# Designing a minibinder against a CheW-like domain

How do you cover a patch of oily side chains when charged ones sit right among them? That is the problem posed by this site on a CheW-like domain-containing protein from Cyanophyceae. The surface is built mostly from strands, and a binder has to shield its nonpolar parts while leaving each charge either water or a partner.

The target sequence: MVTSSTQADFFRVQLYPAGANSLAQTRLLIPLDNMLEVMTLPRQAICPVPGVAPGVLGVTNQRGQLIWVVDRRSPKGLGTSAARPNPQEKLTVVLLSQGDGGQVGFVVSQLEGIAPFDLGVAAPVATAWQGFYPHCDRQLVRGPEKGFTLAMAHLSQYLQGTLVNQ

The starting design, a 73-residue minibinder: GKKVSLKDIAGKKIDDITEEERKQYVDFFKKEYGDNPRFKELIKALDKYKDKPNMINIIIKLLAEQIQEYLNQ

Co-folded model of the target and the binder:
Amino acid sequence: MVTSSTQADFFRVQLYPAGANSLAQTRLLIPLDNMLEVMTLPRQAICPVPGVAPGVLGVTNQRGQLIWVVDRRSPKGLGTSAARPNPQEKLTVVLLSQGDGGQVGFVVSQLEGIAPFDLGVAAPVATAWQGFYPHCDRQLVRGPEKGFTLAMAHLSQYLQGTLVNQ
Amino acid sequence: GKKVSLKDIAGKKIDDITEEERKQYVDFFKKEYGDNPRFKELIKALDKYKDKPNMINIIIKLLAEQIQEYLNQ
């Protein structure tokens, strides 16, 4: 029996904050198996590491395991990660699998829910969006909203370039 | 008694939520917040994905966090 394999369920995530103009109309779509946990971390729980890309906040110790925390909610120059951290600021962090047993935390604005999407109408991430969703392989457009699907291979490539950035 | 603590739920590691706790938390959220428009879509997801325990655990933690924030406004 052939079942439809184009329909898949995703966590629907608001990566960019509501005030981020057209980026606020976009969503990160995380496959169910990639989402390990959602947590709230105070900024002070993240230890900065020298020599990483600007969007890498550092590492946090979660139950004896060091986890990189990445914050790409703002385009470079909008300043959410850079100048004057409020150590009591609470960050929503989604914990993602890297596929090799590793874990990485992504700061998001909100985890909104779970929704099905039809991958049969999805397209590769358009060039205009690749800088904002480098960890994603497909996009969907539904009215004013655009969804970008996380993919393990793209996440791994993104992290290698981000964590080892010159 | 056996009360549901939103802070405890939000702080639990997903793998530490037992089947019995999961059922308790789902029933609690449906009863106390099932008619609240702010949480309606997340609560509907509890029914939709009832056969996927890890996903239910993630939704439970998300509900606990969002309701805490709602109550602290």
């Amino acid at each position: 029996m052939v079942t439809s394999s184009t329909q898949a369920d995703f966590f629907r995530v608001q990566l960019y904050p509501a005030g981020a103009n057209s980026l606020a109309q976009t969503r990160l779509l995380i496959p169910l198996d990639n989402m390990l946990e959602v947590m709230t971390l105070p900024r002070q729980a993240i230890c900065p590491v020298p020599g990483v890309a600007p969007g890498v906040l550092g590492v946090t110790n979660q139950r004896g395991q060091l986890i990189w925390v990445v914050d790409r909610r703002s385009p470079k120059g909008l300043g959410t990660s850079a100048a004057r951290p409020n150590p009591q600021e609470k960050l929503t962090v989604v914990l993602l699998s890297q596929g090799d047993g590793g874990q990485v935390g992504f700061v998001v604005s909100q985890l909104e829910g779970i929704a099905p999407f039809d991958l049969g109408v999805a397209a590769p991430v358009a060039t205009a969006w690749q800088g904002f969703y480098p960890h994603c392989d497909r996009q969907l457009v539904r009215g004013p909203e655009k969804g970008f699907t996380l993919a393990m291979a793209h996440l791994s490539q993104y992290l290698q370039g981000t964590l080892v950035n010159q | 008694g056996k009360k549901v603590s939103l802070k405890d739920i939000a702080g639990k590691k997903i793998d530490d939520i037992t089947e019995e706790e999961r059922k308790q938390y789902v029933d609690f959220f449906k009863k106390e917040y099932g008619d609240n428009p702010r949480f309606k879509e997340l609560i509907k997801a509890l029914d939709k994905y009832k056969d996927k325990p890890n996903m239910i655990n993630i939704i439970i933690k998300l509900l606990a966090e969002q309701i805490q924030e709602y109550l602290n406004q």

Every structure and outcome here comes from computation, not from an assay. Each candidate makes one or more swaps in the working design, meaning the best binder so far.

Candidate 1. In the I14M/D15S variant, predicted recognition of the target improves on the starting design, which has no reliable docked position. Both swaps sit in a binder loop, where Met14 now rests against target Glu37 and Ser15 makes no lasting contact. Removing an aspartate near an acidic surface might also help, so neither swap gets sole credit. Both enter the working design.

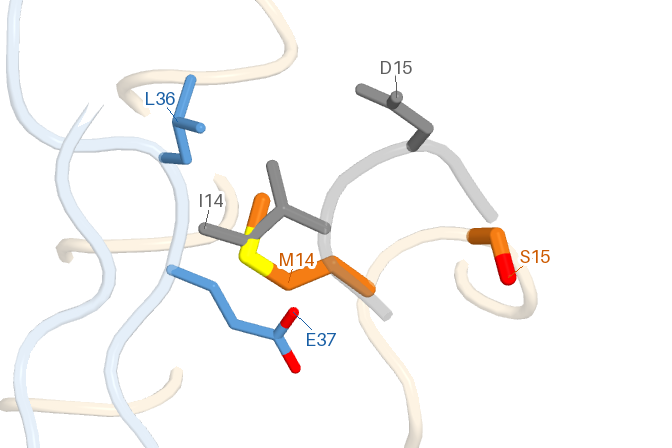
I14M/D15S beside target Leu36 and Glu37, with old side chains in gray, new ones in orange and target residues in blue. These views use one predicted model apiece and draw its polar contacts as dashes; the text goes by what most predictions agree on, which may be fewer bonds.

Candidate 2. After M14Y/Y49L, the binder is expected to hold the target more loosely than the working design does, and its placement becomes uncertain. Tyr49, on binder helix 3, had hydrogen-bonded to target Asp9 and leaned on both Asp9 and Leu32. Leucine cannot make that bond, though the new ring in the loop could also be responsible. Neither swap stays.

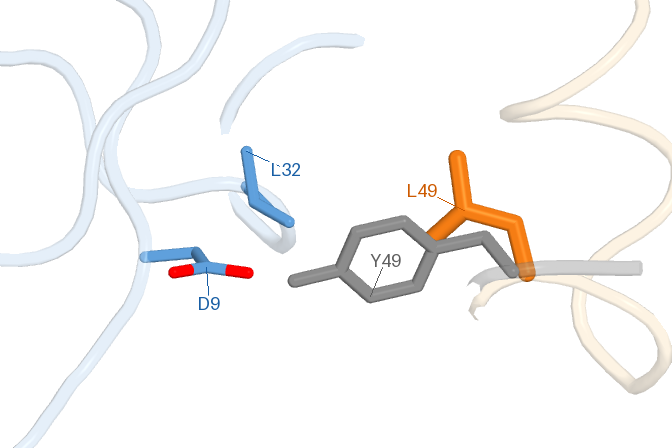
Y49L laid onto the earlier design's pose, with target Asp9 and Leu32.

Candidate 3. What A45G produces is weaker predicted binding. Binder Ala45 only grazes target Ile114, but with glycine that contact goes and the binder shifts. Its Arg38, Leu42 and Tyr49 find new contacts, while its Met55 leaves target Phe11. Glycine's flexibility may unsettle helix 3, and alanine is retained.

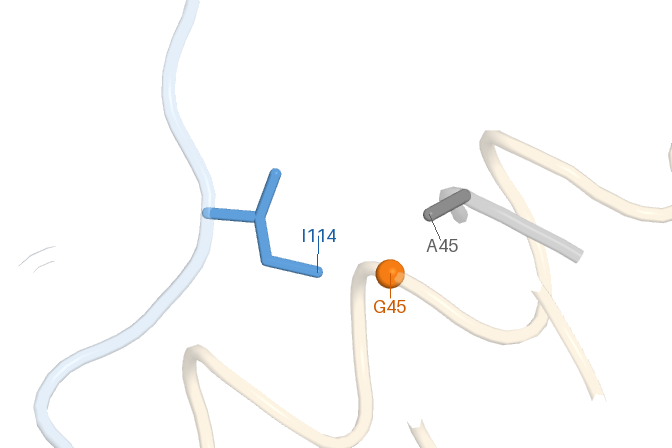
A45G beside target Ile114.

Candidate 4. K48R/M55Q probably binds more loosely than the working design in the model, which can no longer place it. Binder Lys48 had formed a salt bridge with target Asp9, and Met55 on helix 4 had covered target Phe11 and Leu32. Arginine keeps the charge, so a polar glutamine on that oily patch is the likelier cause, but the two are not tested apart. Both are dropped.

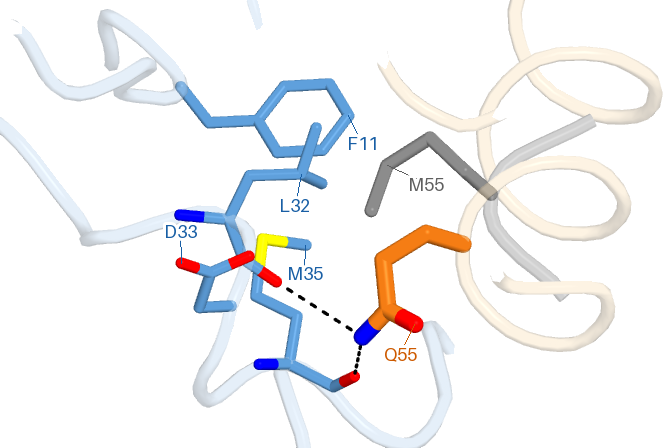
M55Q with target Phe11, Leu32, Asp33 and Met35.

Candidate 5. In the R38E variant, computed recognition is poorer, with no dependable pose. Arg38 lies in a binder loop and has no steady partner, so contacts do not explain the result. Reversing its charge might add longer-range repulsion from the site's acidic residues. Arginine stays.

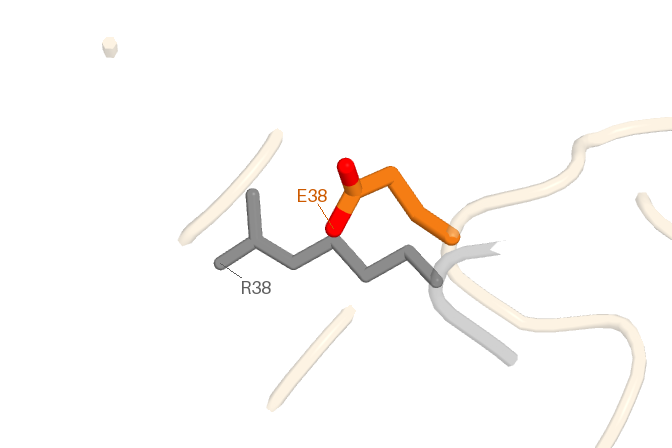
R38E, with no target residue near enough to draw.

Candidate 6. After L62F, the binder is predicted to grip more loosely and loses its defined position. Leu62 on helix 4 had nestled against target Leu111. Phenylalanine is also nonpolar, so its size or shape may be awkward in this version of the interface. The swap is set aside.

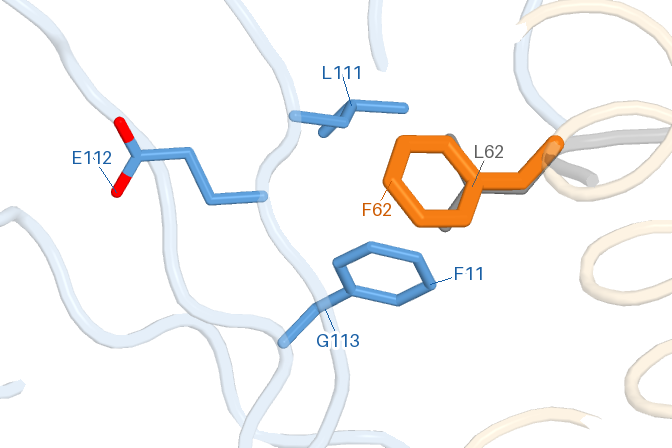
L62F with target Phe11, Leu111, Glu112 and Gly113.

Candidate 7. K48H/Y49E/N54I produces far weaker modelled binding and no convincing complex. Binder Lys48 and Tyr49 had both bonded to target Asp9, which would now face a mostly neutral histidine and a potentially repellent glutamate. Binder Asn54 had only brushed target Met35 and Leu36, though its replacement may contribute too. None of the three is kept.

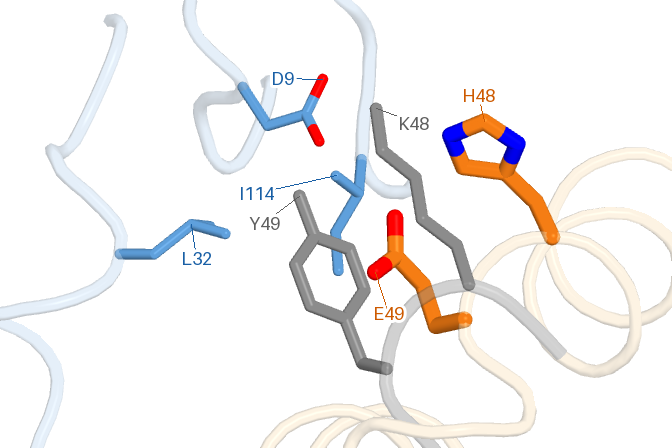
K48H/Y49E with target Asp9, Leu32 and Ile114.

Candidate 8. For I58S/I59L/E65I, the prediction is probably looser binding, with the pose unresolved. On binder helix 4, Ile58 had covered target Phe11 and Met35, Ile59 had met target Ile114, and Glu65 had just reached target Thr40. Serine would give up nonpolar cover, a plausible cost that cannot be separated from the other swaps. The working design stands.

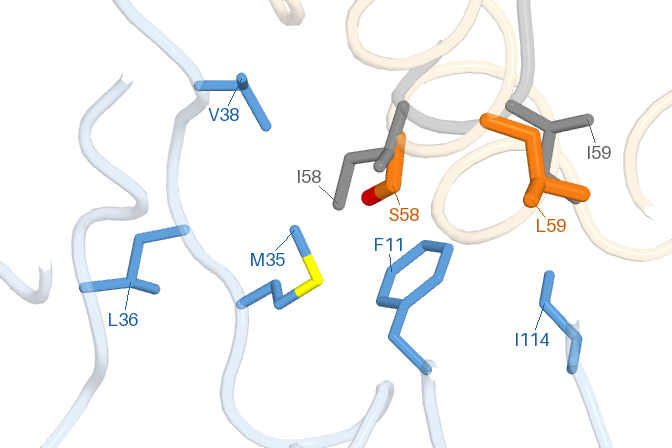
I58S/I59L with target Phe11, Met35, Leu36, Val38 and Ile114.

Candidate 9. In the L42T/N54Y variant, predicted recognition falls and no clear docking remains. Threonine may be too short to replace binder Leu42 against target Gly113, or tyrosine too bulky where Asn54 had skimmed target Met35 and Leu36. Both swaps are discarded.

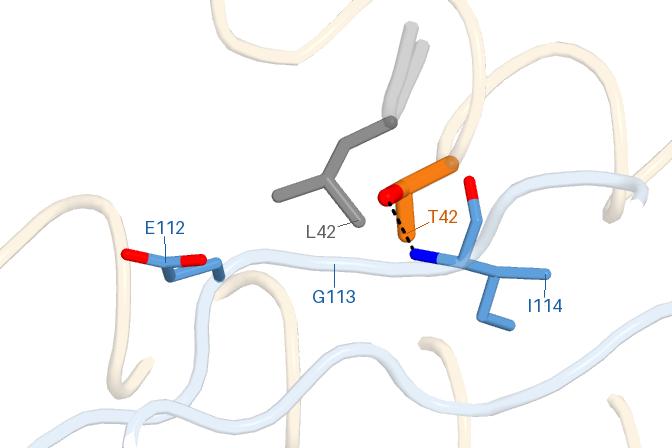
L42T with target Glu112, Gly113 and Ile114.

Candidate 10. After M55L, the binder is expected to hold on far more tightly than the working design does. Leu55 touches the same target residues as methionine did, Phe11 and Leu32, so new partners do not explain the gain. A branched, less flexible side chain may fit the patch better and lose less freedom on binding. Leu55 joins the working design.

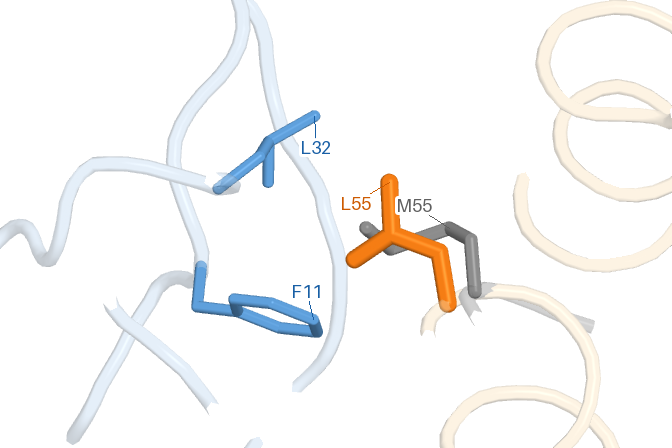
M55L with target Phe11 and Leu32.

Candidate 11. What L62F produces, now alongside Leu55, is essentially unaltered predicted binding. The ring keeps target Leu111 and adds Phe11, Glu112 and Gly113, while binder Ile58 gains target Glu37 and Val38. Perhaps offsetting this, binder Leu55 leaves Phe11 and binder Gln66 loses its hydrogen bond to the Glu112 backbone. Leu62 stays, but the contrast with candidate 6 shows that a swap's effect depends on the surrounding sequence.

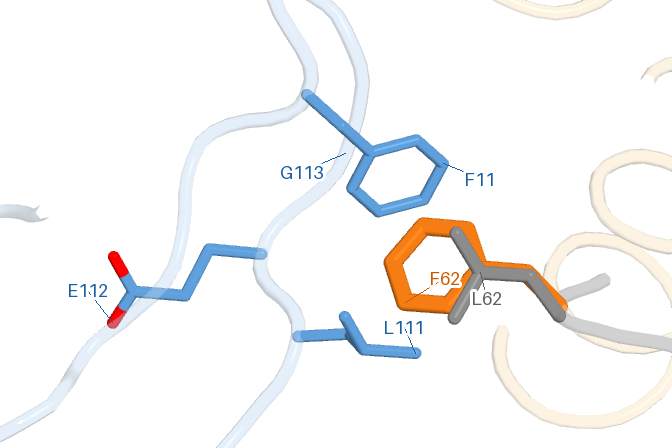
L62F among target Phe11, Leu111, Glu112 and Gly113.

Candidate 12. L42F is modelled as probably far looser than the working design. The ring on helix 3 keeps target Gly113 and also reaches Ile114, and binder Ile58 picks up target Glu37. These added contacts do not account for the drop, though the ring may fit with strain. Leucine remains.

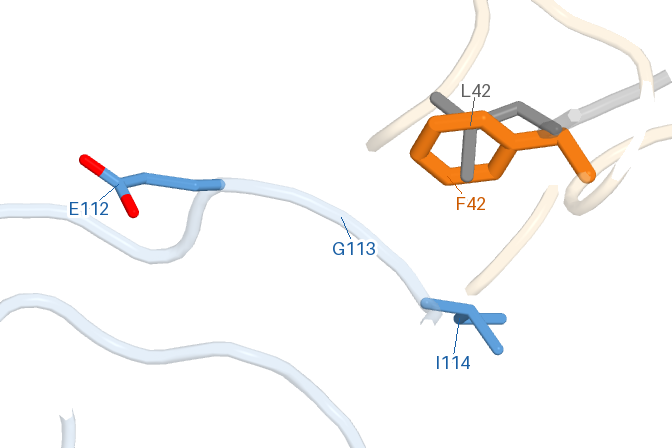
L42F with target Glu112, Gly113 and Ile114.

Candidate 13. In the L55F/I58R/Q66F variant, computed recognition is far poorer, and the binder finds no settled position. Its Leu55 and Ile58 had shared target Phe11, which would now meet a bulkier ring and a charge. Phe66 also cannot reproduce glutamine's hydrogen bond to the target Glu112 backbone. Any of these could matter, and all are left behind.

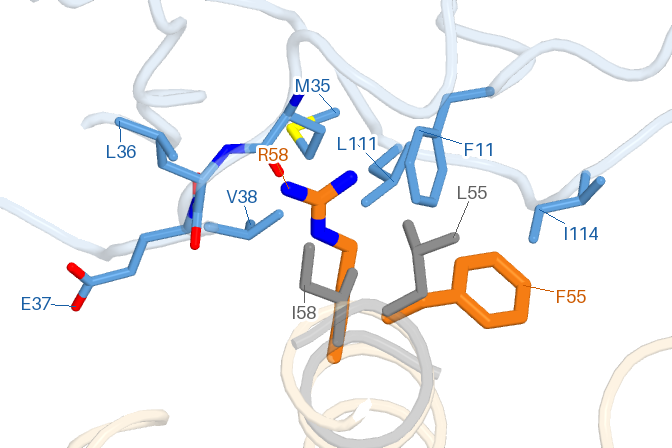
L55F/I58R laid onto the earlier design's pose, with target residues including Phe11, Met35 and Glu37.

Candidate 14. After L42M/Y49E, the predicted hold is far looser, with no trustworthy pose. As in candidate 7, a glutamate replaces the tyrosine that served target Asp9 and Leu32, suggesting repulsion between acids. Neither candidate isolates that swap, and here methionine also replaces the leucine over target Gly113. The working design is unchanged.

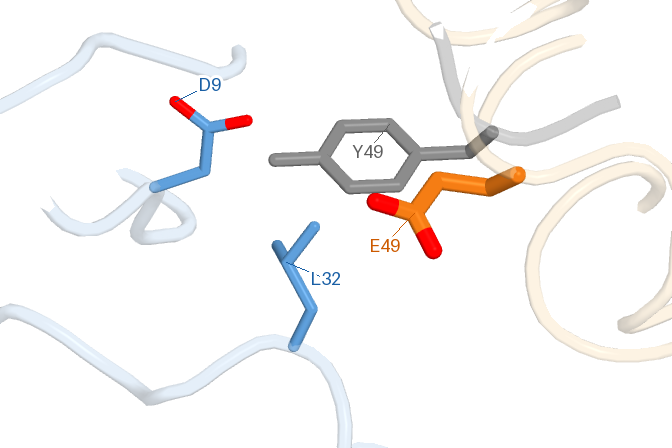
Y49E with target Asp9 and Leu32.

Candidate 15. M14A produces tighter predicted binding. Where methionine had rested on target Glu37, binder Ala14 hydrogen-bonds to it through the backbone. Binder Asp16 gains a salt bridge with target Arg63, although binder Lys13 also comes up against that like charge. The smaller side chain may let the loop settle closer, and it is carried forward.

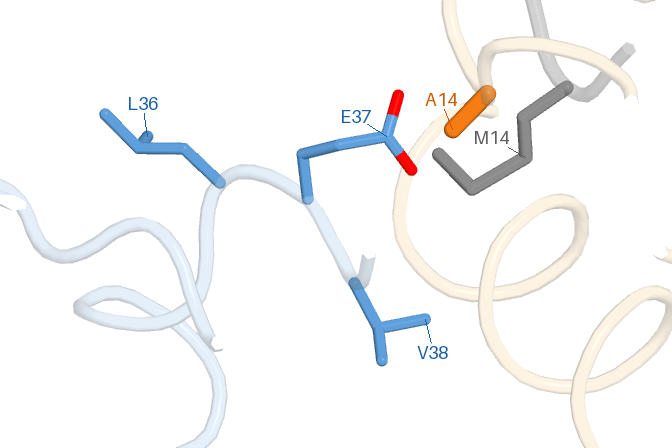
M14A with target Leu36, Glu37 and Val38.

Candidate 16. With L62E/Q66H, modelled binding is probably far looser, and the docking becomes uncertain. Glutamate brings a charge to where binder Leu62 had covered target Leu111, near the target's acidic Glu112. Histidine may also fail to preserve the bond from binder Gln66 to that glutamate's backbone. Neither is adopted.

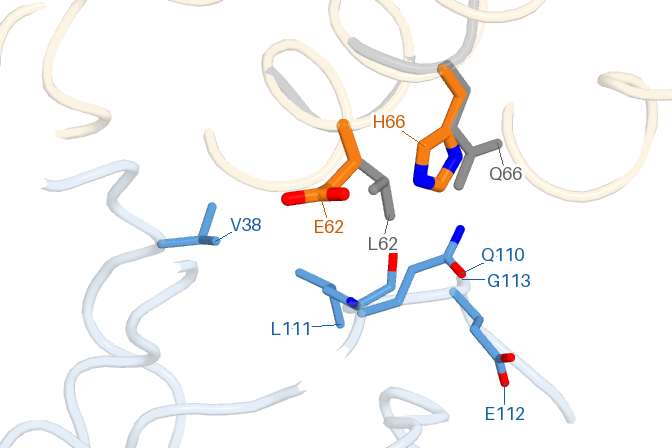
L62E/Q66H laid onto the earlier design's pose, with target Val38 and Gln110 through Gly113.

Candidate 17. In the K13G/E65I/Q66M variant, predicted recognition improves over the working design. Binder Gly13 removes the positive charge beside target Arg63 and lightly touches Glu37. On helix 4, Ile65 covers target Val38, Met39 and Leu111, where glutamate had no stable contact. Met66 trades a hydrogen bond for packing along target Leu111, Glu112 and Gly113. Binder Leu42 and Lys61 gain contacts too, while Asn54 loses a bond to the target Leu36 backbone. Charge relief and wider nonpolar cover may both help, and all three swaps are kept.

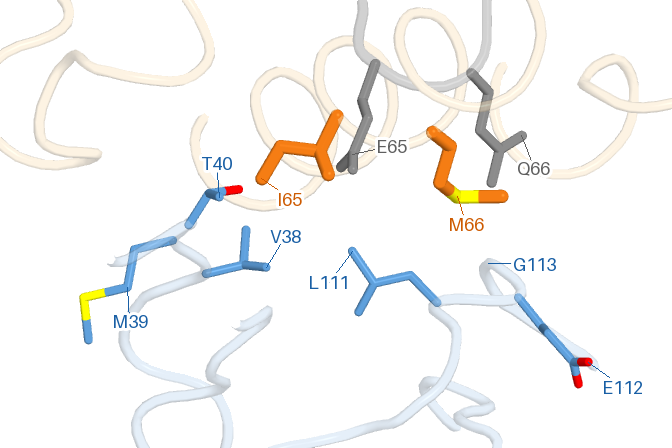
E65I/Q66M with target Val38, Met39, Thr40, Leu111, Glu112 and Gly113.

Candidate 18. After M66N, the binder is expected to hold on more loosely. Asparagine hydrogen-bonds to the target Leu111 backbone, but methionine's packing disappears, and binder Lys61, Leu62 and Ile65 lose touch with target Glu37, Gly113 and Leu111, respectively. The new bond apparently does not repay those losses. Met66 stays.

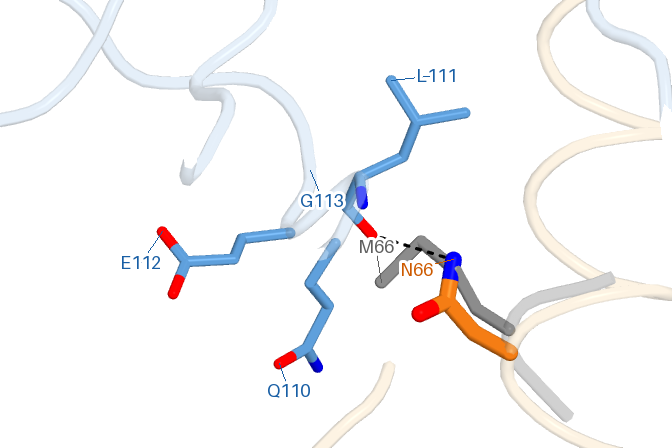
M66N with target Gln110, Leu111, Glu112 and Gly113.

The best design overall is candidate 17, which carries K13G/I14A/D15S/M55L/E65I/Q66M relative to the start and is predicted to bind far better, with a well-defined interface.

Its sequence: GKKVSLKDIAGKGASDITEEERKQYVDFFKKEYGDNPRFKELIKALDKYKDKPNLINIIIKLLAIMIQEYLNQ

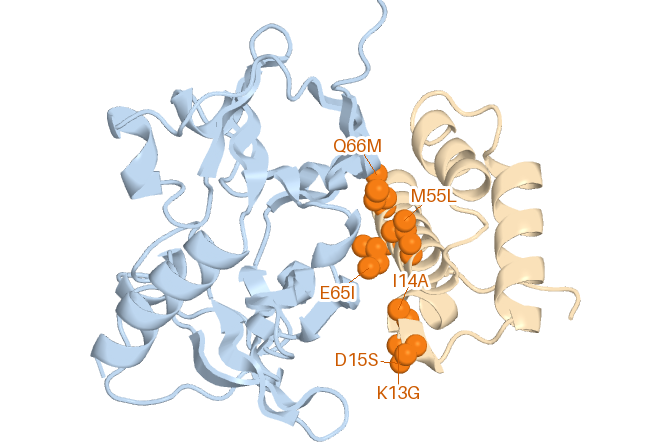
The final complex, with the target in pale blue, the binder in pale orange and side chains that differ from the start as orange spheres.

So what does this target want? The predictions favor a nonpolar, non-aromatic face on binder helix 4. Leu55, the clearest single gain, covers target Phe11 and Leu32. Binder Ile58 and Leu62 also meet Phe11, while Ile65 and Met66 extend the cover over target Leu111. Binder Ile59 and Leu42, the latter on helix 3, share target Ile114.

Around that core, the favored design gives polar groups partners: binder Lys48 and Tyr49 for target Asp9, Lys61 and the backbone of a small Ala14 for target Glu37, Asp16 for target Arg63, and Glu69 for target Gln110.

In the binder, the predictions argue against glutamate at 38, glycine at 45, phenylalanine at 42 and asparagine at 66, and phenylalanine at 62 at best breaks even. Less certainly, because those swaps came in groups, they discourage an acid at 49 and polar or charged side chains at 55, 58 and 62. They favor side chains that fit the patch, which are not always the ones that touch the most of it.